# Shaping a nanobody against a RelE/ParE toxin

The target is a RelE/ParE family toxin from *Turicimonas muris*, possibly a single domain of it. The site spans a strand near its N terminus and neighboring helices. All structures and binding changes here are computational predictions, unconfirmed by measurement.

Target sequence: MKYTVIVSEEALEDIQAVFHYISDKECLPATARRWVDSLETAVNALNYQPYRYPQYEIQIPGVSSLRKLVVGKYLVLYTVDDSKQLVSVFRVISSRRDIASLLDGELSESR

Starting nanobody: EVQLVESGGGLVEAGGSLRLSCVASGLTISRFNMAWFRQVPGQEREFVSHIRWLGGPTYYADSVKGRFTISRDNAKNAMYLQMNELKPDDTAVYYCAAIPLRVYNRDDPDAYQFWGQGTQVTVSS

In silico complex, binder last:
Amino acid sequence: MKYTVIVSEEALEDIQAVFHYISDKECLPATARRWVDSLETAVNALNYQPYRYPQYEIQIPGVSSLRKLVVGKYLVLYTVDDSKQLVSVFRVISSRRDIASLLDGELSESR
Amino acid sequence: EVQLVESGGGLVEAGGSLRLSCVASGLTISRFNMAWFRQVPGQEREFVSHIRWLGGPTYYADSVKGRFTISRDNAKNAMYLQMNELKPDDTAVYYCAAIPLRVYNRDDPDAYQFWGQGTQVTVSS
């Protein structure tokens, strides 16, 4: 039995921002394409046994327990709803970045 | 009303080529990920190829990798499948399918929301 895998609007924007950062700002378009291919494959594969990846260590009030999947230097944060057989990708963040700092409203990053 | 209409199927000798087209109406394909599936009577639909709404990443079943190329033209609201080096095992009804951009299921036919009527491809030995 497989899960439906949905990416939030915010996570889709995260993916696009990471792609453009690698491709345009770092001038590494081939690397960006490989990263996106790896991300797409990994996220699609969450349709099967989505509990195989560990829980994310940071708890966010009002959000179901997040799980984390590593793709390169980035974390894919997602939730699983067994009653709907649904995996929801919440955000895609740098592995060096704390999602709590991303959500604090001080999230304008000039880096 | 959403319609996906496939064309370009037909009879071709092994080693030959065909180009399938899928033209959409009632939806804008730039907001969808698009795919080709195929089906032999009495069997489940088999994943062939998938292309993202960004026009970048493409994915292929192992059985067609290197021989088939998926592409899209958002201005024409159309998707294509170039099929080269055709084999008798490629004989099937080919279906165009669409899934919303935020649904990341790729090769599971049950996840796809919109389907065309199919076009027959027959490869003779």

Numbering runs sequentially along each chain, without an antibody scheme. Each variant makes one binder edit to the reference, the best design so far.

## CDR3 and its surroundings

Assume D108E is introduced in CDR3. Is binding predicted to drop? No, it stays about level, and the edit is not kept. Aspartate only grazes target K2, while the longer glutamate rests against it and hydrogen bonds to target N47. These contacts apparently add little.

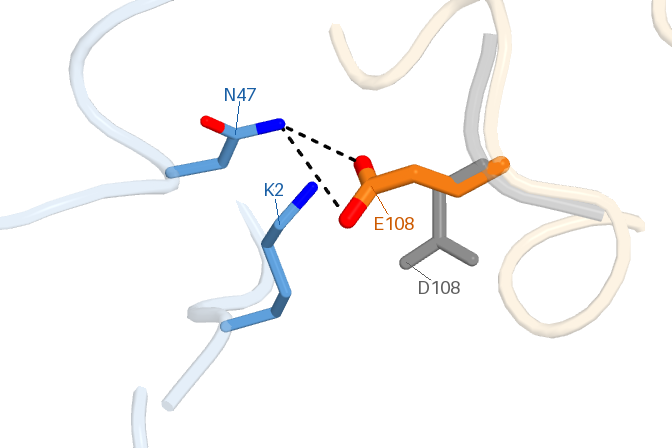
D108E near target K2 and N47, with the old side chain gray, the new one orange and target residues blue. Here and below, any dashes link polar atoms that lie close in one sampled model; the text goes by what most predictions agree on, which may be fewer bonds.

Does Y104K, also in CDR3, disrupt the predicted association? Yes, severely. Tyrosine pairs its backbone with target V5, lies against target V7, E40 and V43, and hydrogen bonds to E40. Lysine yields no reliable pose, suggesting that a flexible, charged chain cannot replace a ring between these valines.

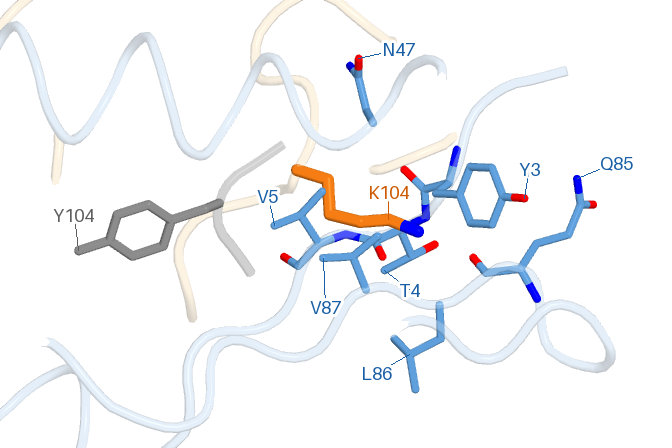
Y104K laid onto the earlier pose, near target Y3, T4, V5 and N47.

Would you expect R106Y to help CDR3 engage the target? No, it should hinder engagement. Both residues touch target N44, but only arginine makes a backbone hydrogen bond to it. Binder L54 gains contacts while R52 and N105 lose some, so tyrosine may shift how the binder sits.

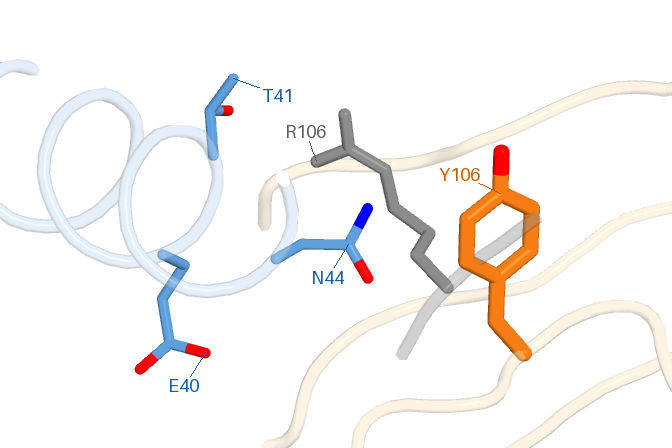
R106Y with target E40, T41 and N44.

Is any binding benefit predicted from R102Y? None; it is a major liability. This CDR3 arginine hydrogen bonds to the backbone of target V7 and forms a salt bridge with target E9. Tyrosine, which gives no trustworthy pose, probably cannot reproduce those polar interactions.

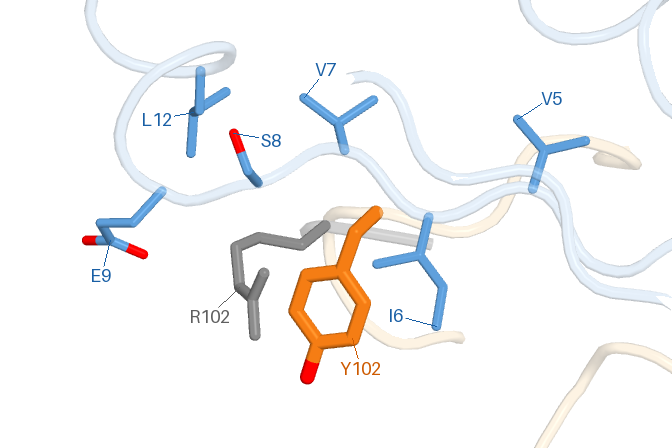
R102Y laid onto the earlier pose, near target V7, S8, E9 and L12.

Does Y104E lose or gain predicted affinity? It loses a great deal. The binder adopts a different pose, with glutamate just brushing target T41 and tyrosine's contacts gone. A negative charge likely suits neither the target's valines nor its acidic E40.

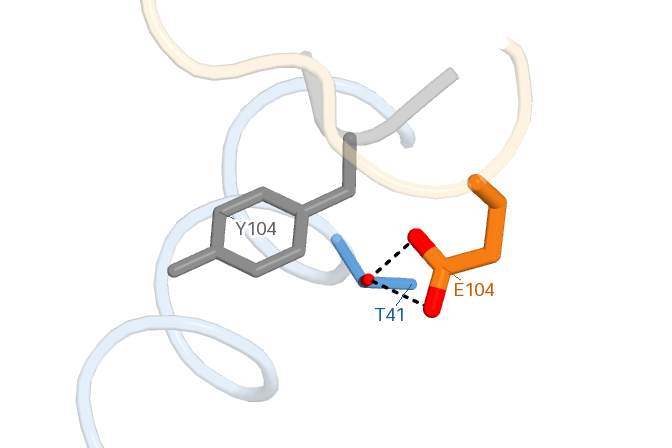
Y104E near target T41, with the old binder laid onto the new pose.

## Both loops across the helices and strand

Does R52T in CDR2 improve predicted binding, or is it a liability? It is a liability. Arginine lies against target E40 and forms a salt bridge with it, whereas threonine scarcely reaches it. The short side chain seems to leave this spot underfilled, despite contacts gained elsewhere.

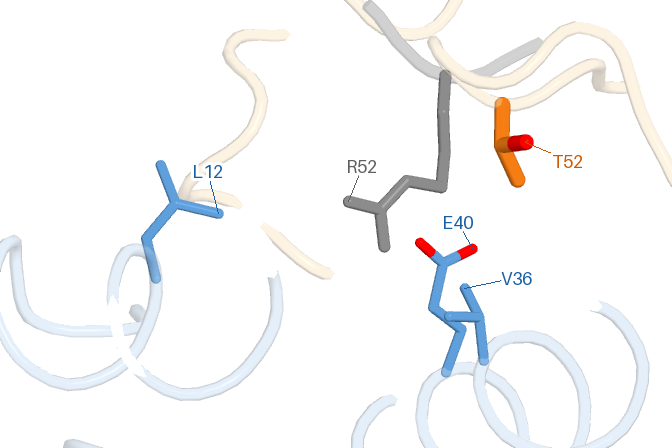
R52T with target L12, V36 and E40.

Assume R52F is introduced instead. Is binding predicted to drop? No, it rises, and this variant becomes the reference. Phenylalanine gives up the salt bridge but covers target V36 as well as E40, and binder L54 settles against target I15, F19 and V36. Broad packing appears to matter more here than pairing charges.

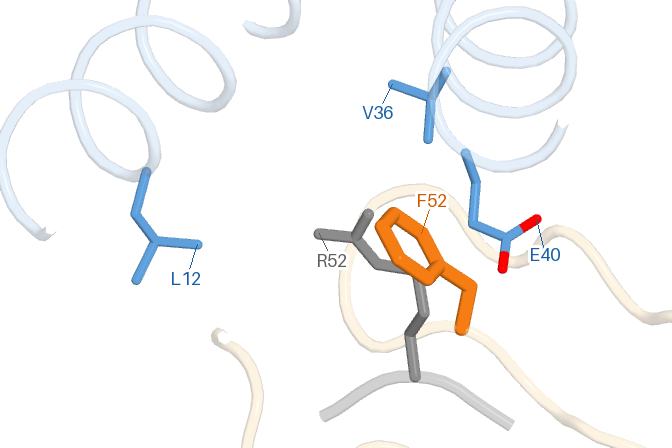
R52F with target L12, V36 and E40.

Does N105G in CDR3 disrupt the predicted association? Yes, it weakens it. Asparagine hydrogen bonds to the backbone of target Y3 and V5 and touches T4, while glycine only skims target N44. Removing the side chain probably loosens the loop's hold on the strand.

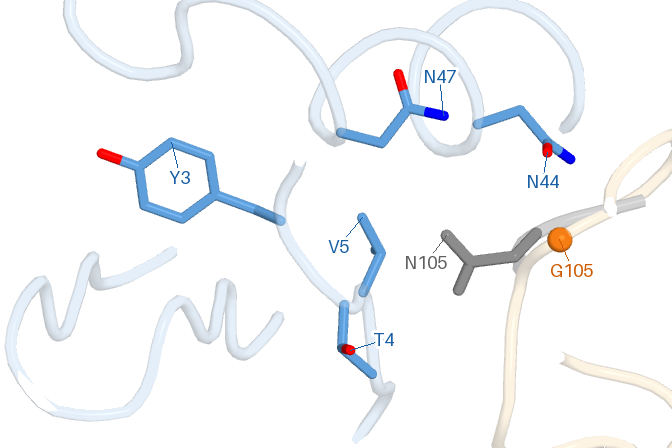
N105G with target Y3, T4, V5 and N44.

Would you expect W53V to help CDR2 engage the target? No, it should hinder engagement greatly. Tryptophan rests on target L12 and Q16, and valine gives no dependable pose. Valine is also nonpolar, but presumably too small to span that helical surface.

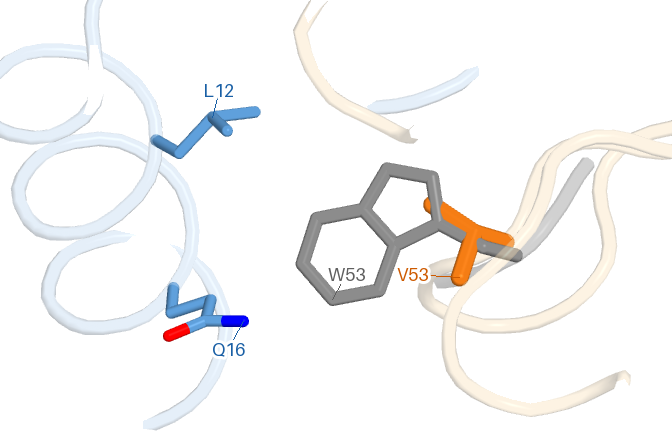
W53V with target L12 and Q16.

Is any binding benefit predicted from Y104P? None; the loss is large, and no convincing pose emerges. Proline lacks both the aromatic ring that covers target V5, V7 and V43 and the backbone NH used in strand pairing. Either absence could be responsible.

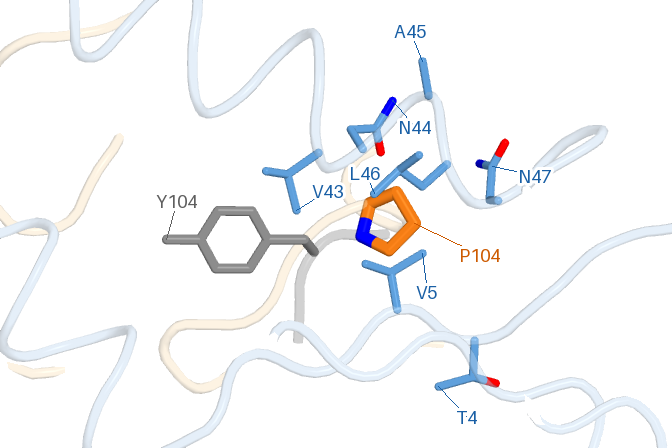
Y104P laid onto the earlier pose, near target T4, V5, V43 and N44.

Does Y59R in CDR2 lose or gain predicted affinity? It loses heavily. Tyrosine hydrogen bonds to target D37 and E40 and leans on E40. Arginine might seem a natural partner for these acids, yet the binder cannot be placed with confidence. Shape may count for more than charge here.

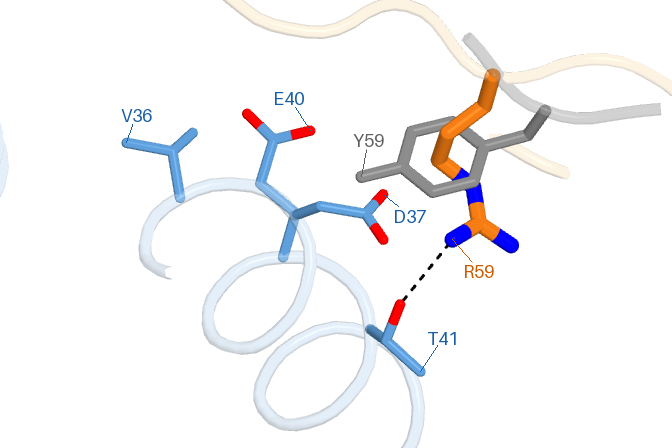
Y59R with target V36, D37, E40 and T41.

Does R102L improve predicted binding, or is it a liability? It is a serious liability, leaving the pose uncertain. In this reference, arginine hydrogen bonds to the backbone of target V7 and lies along S8 and E9. Leucine, like tyrosine, lacks the long reach and charged, hydrogen-donating tip that this position seems to need.

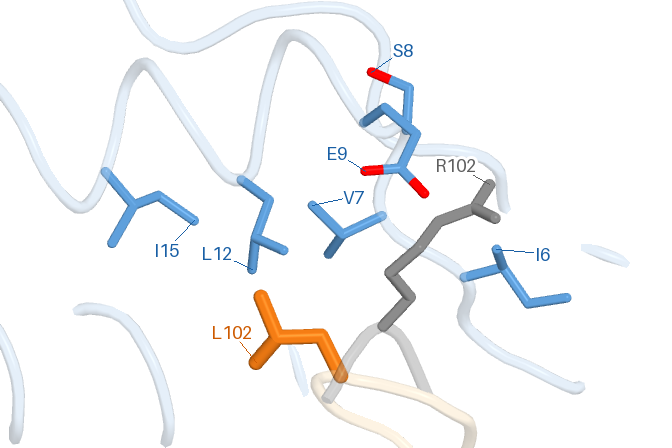
R102L laid onto the earlier pose, near target V7, S8, E9 and L12.

## Around target D37 and E40

Assume P57S is introduced in CDR2. Is binding predicted to drop? No, it rises, making this variant the reference. Proline simply sits against target V36 and D37, while serine hydrogen bonds to target D37 and E40. Binder Y59 loses its contacts with those acids, so serine appears to take over as their partner.

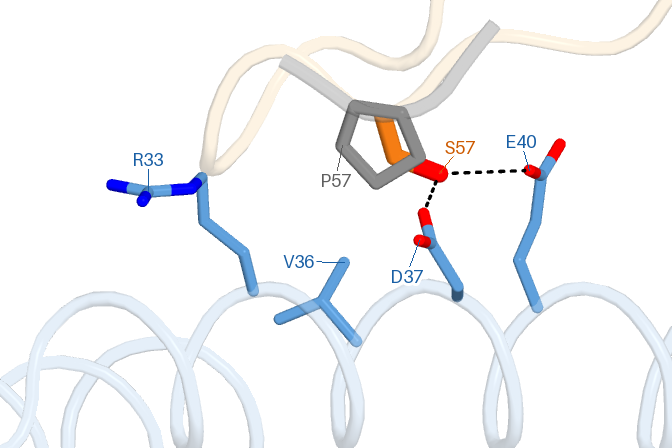
P57S with target R33, V36, D37 and E40.

Does R106K disrupt the predicted association? Yes, drastically. By now, arginine forms a salt bridge with target E40 alongside its contacts with target N44. Lysine keeps the charge but gives no reliable pose. Together with the tyrosine variant, this suggests that arginine's flat, multiply hydrogen-bonding tip matters.

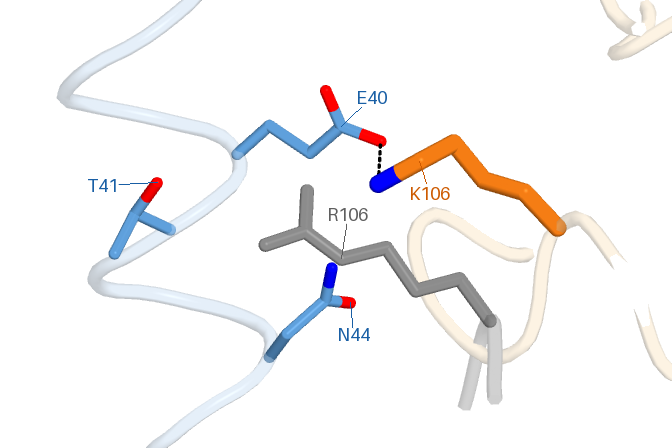
R106K with target E40, T41 and N44.

Would you expect F52K to help the binder engage the target? No, it should hinder engagement badly. Lysine still touches target E40 but loses V36 and forms no salt bridge. Across the residues tried here, a broad, flat group seems preferable, with phenylalanine's ring ahead of arginine's tip.

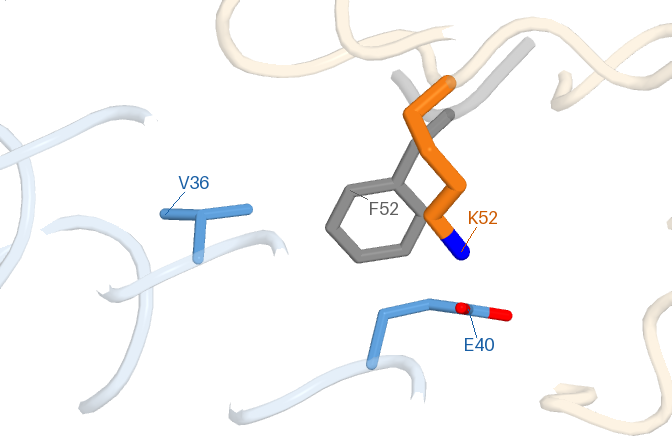
F52K with target V36 and E40.

## The nonpolar patches and their edges

Is any binding benefit predicted from L54P in CDR2? None; it is a liability. Leucine nestles among target I15, Q16, F19 and V36, whereas proline makes no lasting contact. Binder F52 also loses target V36, so proline may both empty this patch and distort the loop.

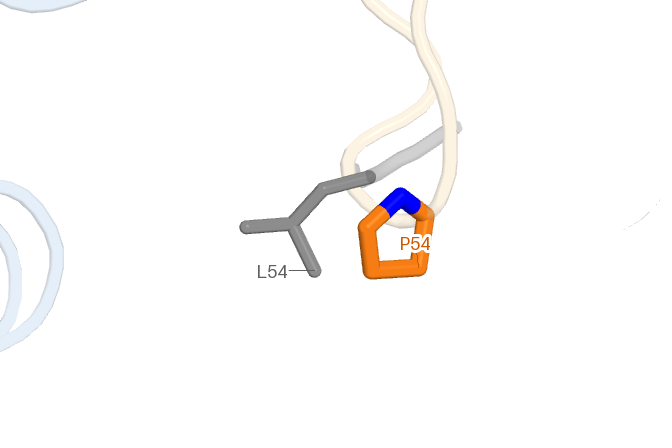
L54P, with the old binder laid onto the new pose and no target residue close enough to draw.

Does Y104F lose or gain predicted affinity? It gains, and becomes the reference. Phenylalanine preserves the backbone pairing with target V5 and the packing on V5, V7, V43 and N44, and adds contact with target E40. Tyrosine's hydroxyl no longer bonds to E40 in the preceding reference, so removing it may spare the cost of burying an unpaired polar group.

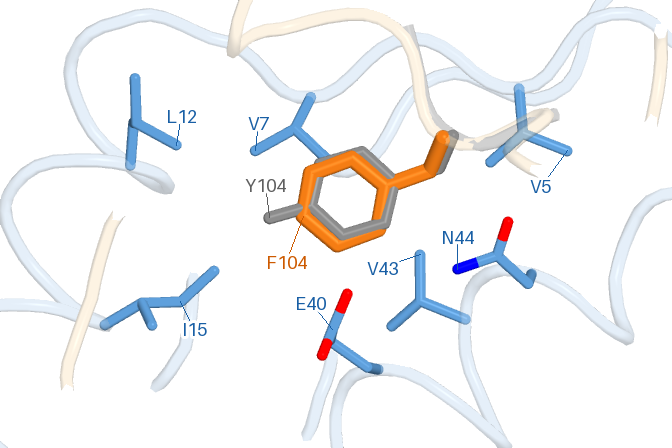
Y104F with target V5, V7, E40, V43 and N44.

Does G55R in CDR2 improve predicted binding, or is it a liability? It is a liability. Glycine's backbone hydrogen bonds to target R33. Arginine trades that bond for contact with target F19, and binder S57 loses its bond to target E40. Glycine may allow a loop shape that a larger residue disturbs.

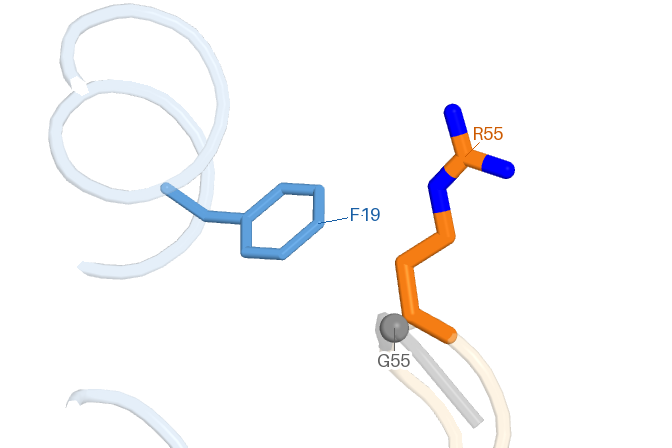
G55R with target F19.

Assume S57R is introduced. Is binding predicted to drop? No, it stays roughly level, and serine is retained. Arginine replaces serine's hydrogen bonds with salt bridges to target D37 and E40, touches V36 and bonds to T41. Meanwhile, binder F104, N105 and R106 lose contacts with target N44 or T41, which may cancel the gain.

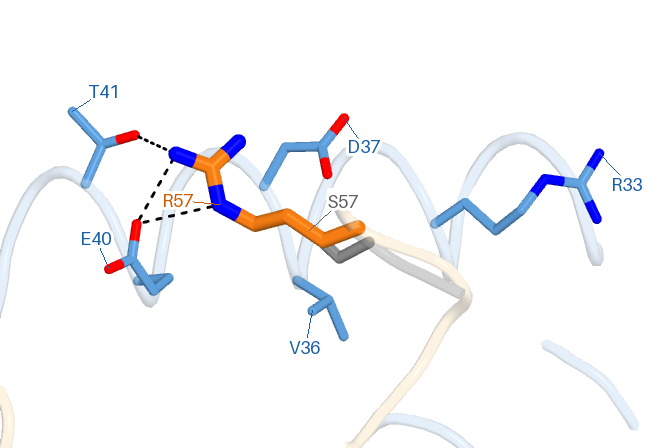
S57R with target V36, D37, E40 and T41.

## The whole interface

The best design carries R52F, P57S and Y104F. It has a confidently modelled interface and is predicted to bind far better than the starting nanobody.

Final sequence: EVQLVESGGGLVEAGGSLRLSCVASGLTISRFNMAWFRQVPGQEREFVSHIFWLGGSTYYADSVKGRFTISRDNAKNAMYLQMNELKPDDTAVYYCAAIPLRVFNRDDPDAYQFWGQGTQVTVSS

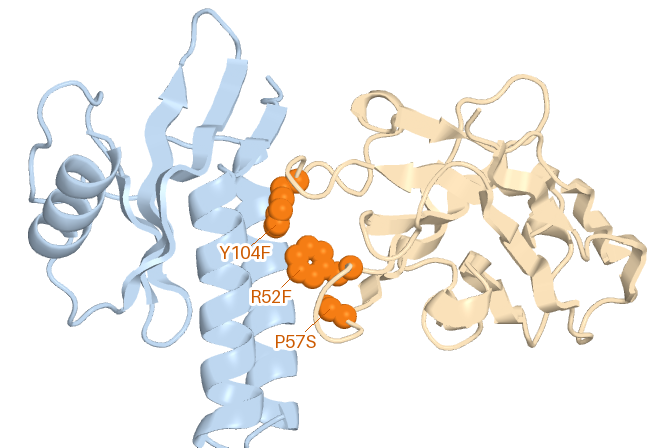
The final complex, with the target pale blue, the binder pale orange and side chains that differ from the start as orange spheres.

Along the target's strand, the predictions favor a CDR3 that hydrogen bonds to the backbone. That means arginine at binder position 102 beside target V7 and E9, and asparagine at 105 beside target Y3 and V5. Between them, 104 prefers an aromatic ring, best without a hydroxyl, over target V5, V7 and V43. Arginine at 106 reaches across to target E40, T41 and N44.

On the helices, they favor bulky nonpolar residues in CDR2: phenylalanine at 52 over target V36 and E40, tryptophan at 53 against target Q16, and leucine at 54 against target I15 and F19. Glycine suits 55, a hydrogen-bond donor at 57 serves target D37 and E40, and tyrosine is preferred to arginine at 59.

The predictions argue against shrinking 52, 53 or 105, placing proline at 54 or 104, putting a charge at 104, or replacing the arginines at 102 and 106. Although the site is acidic, none of the edits that introduce a positive charge improves predicted binding.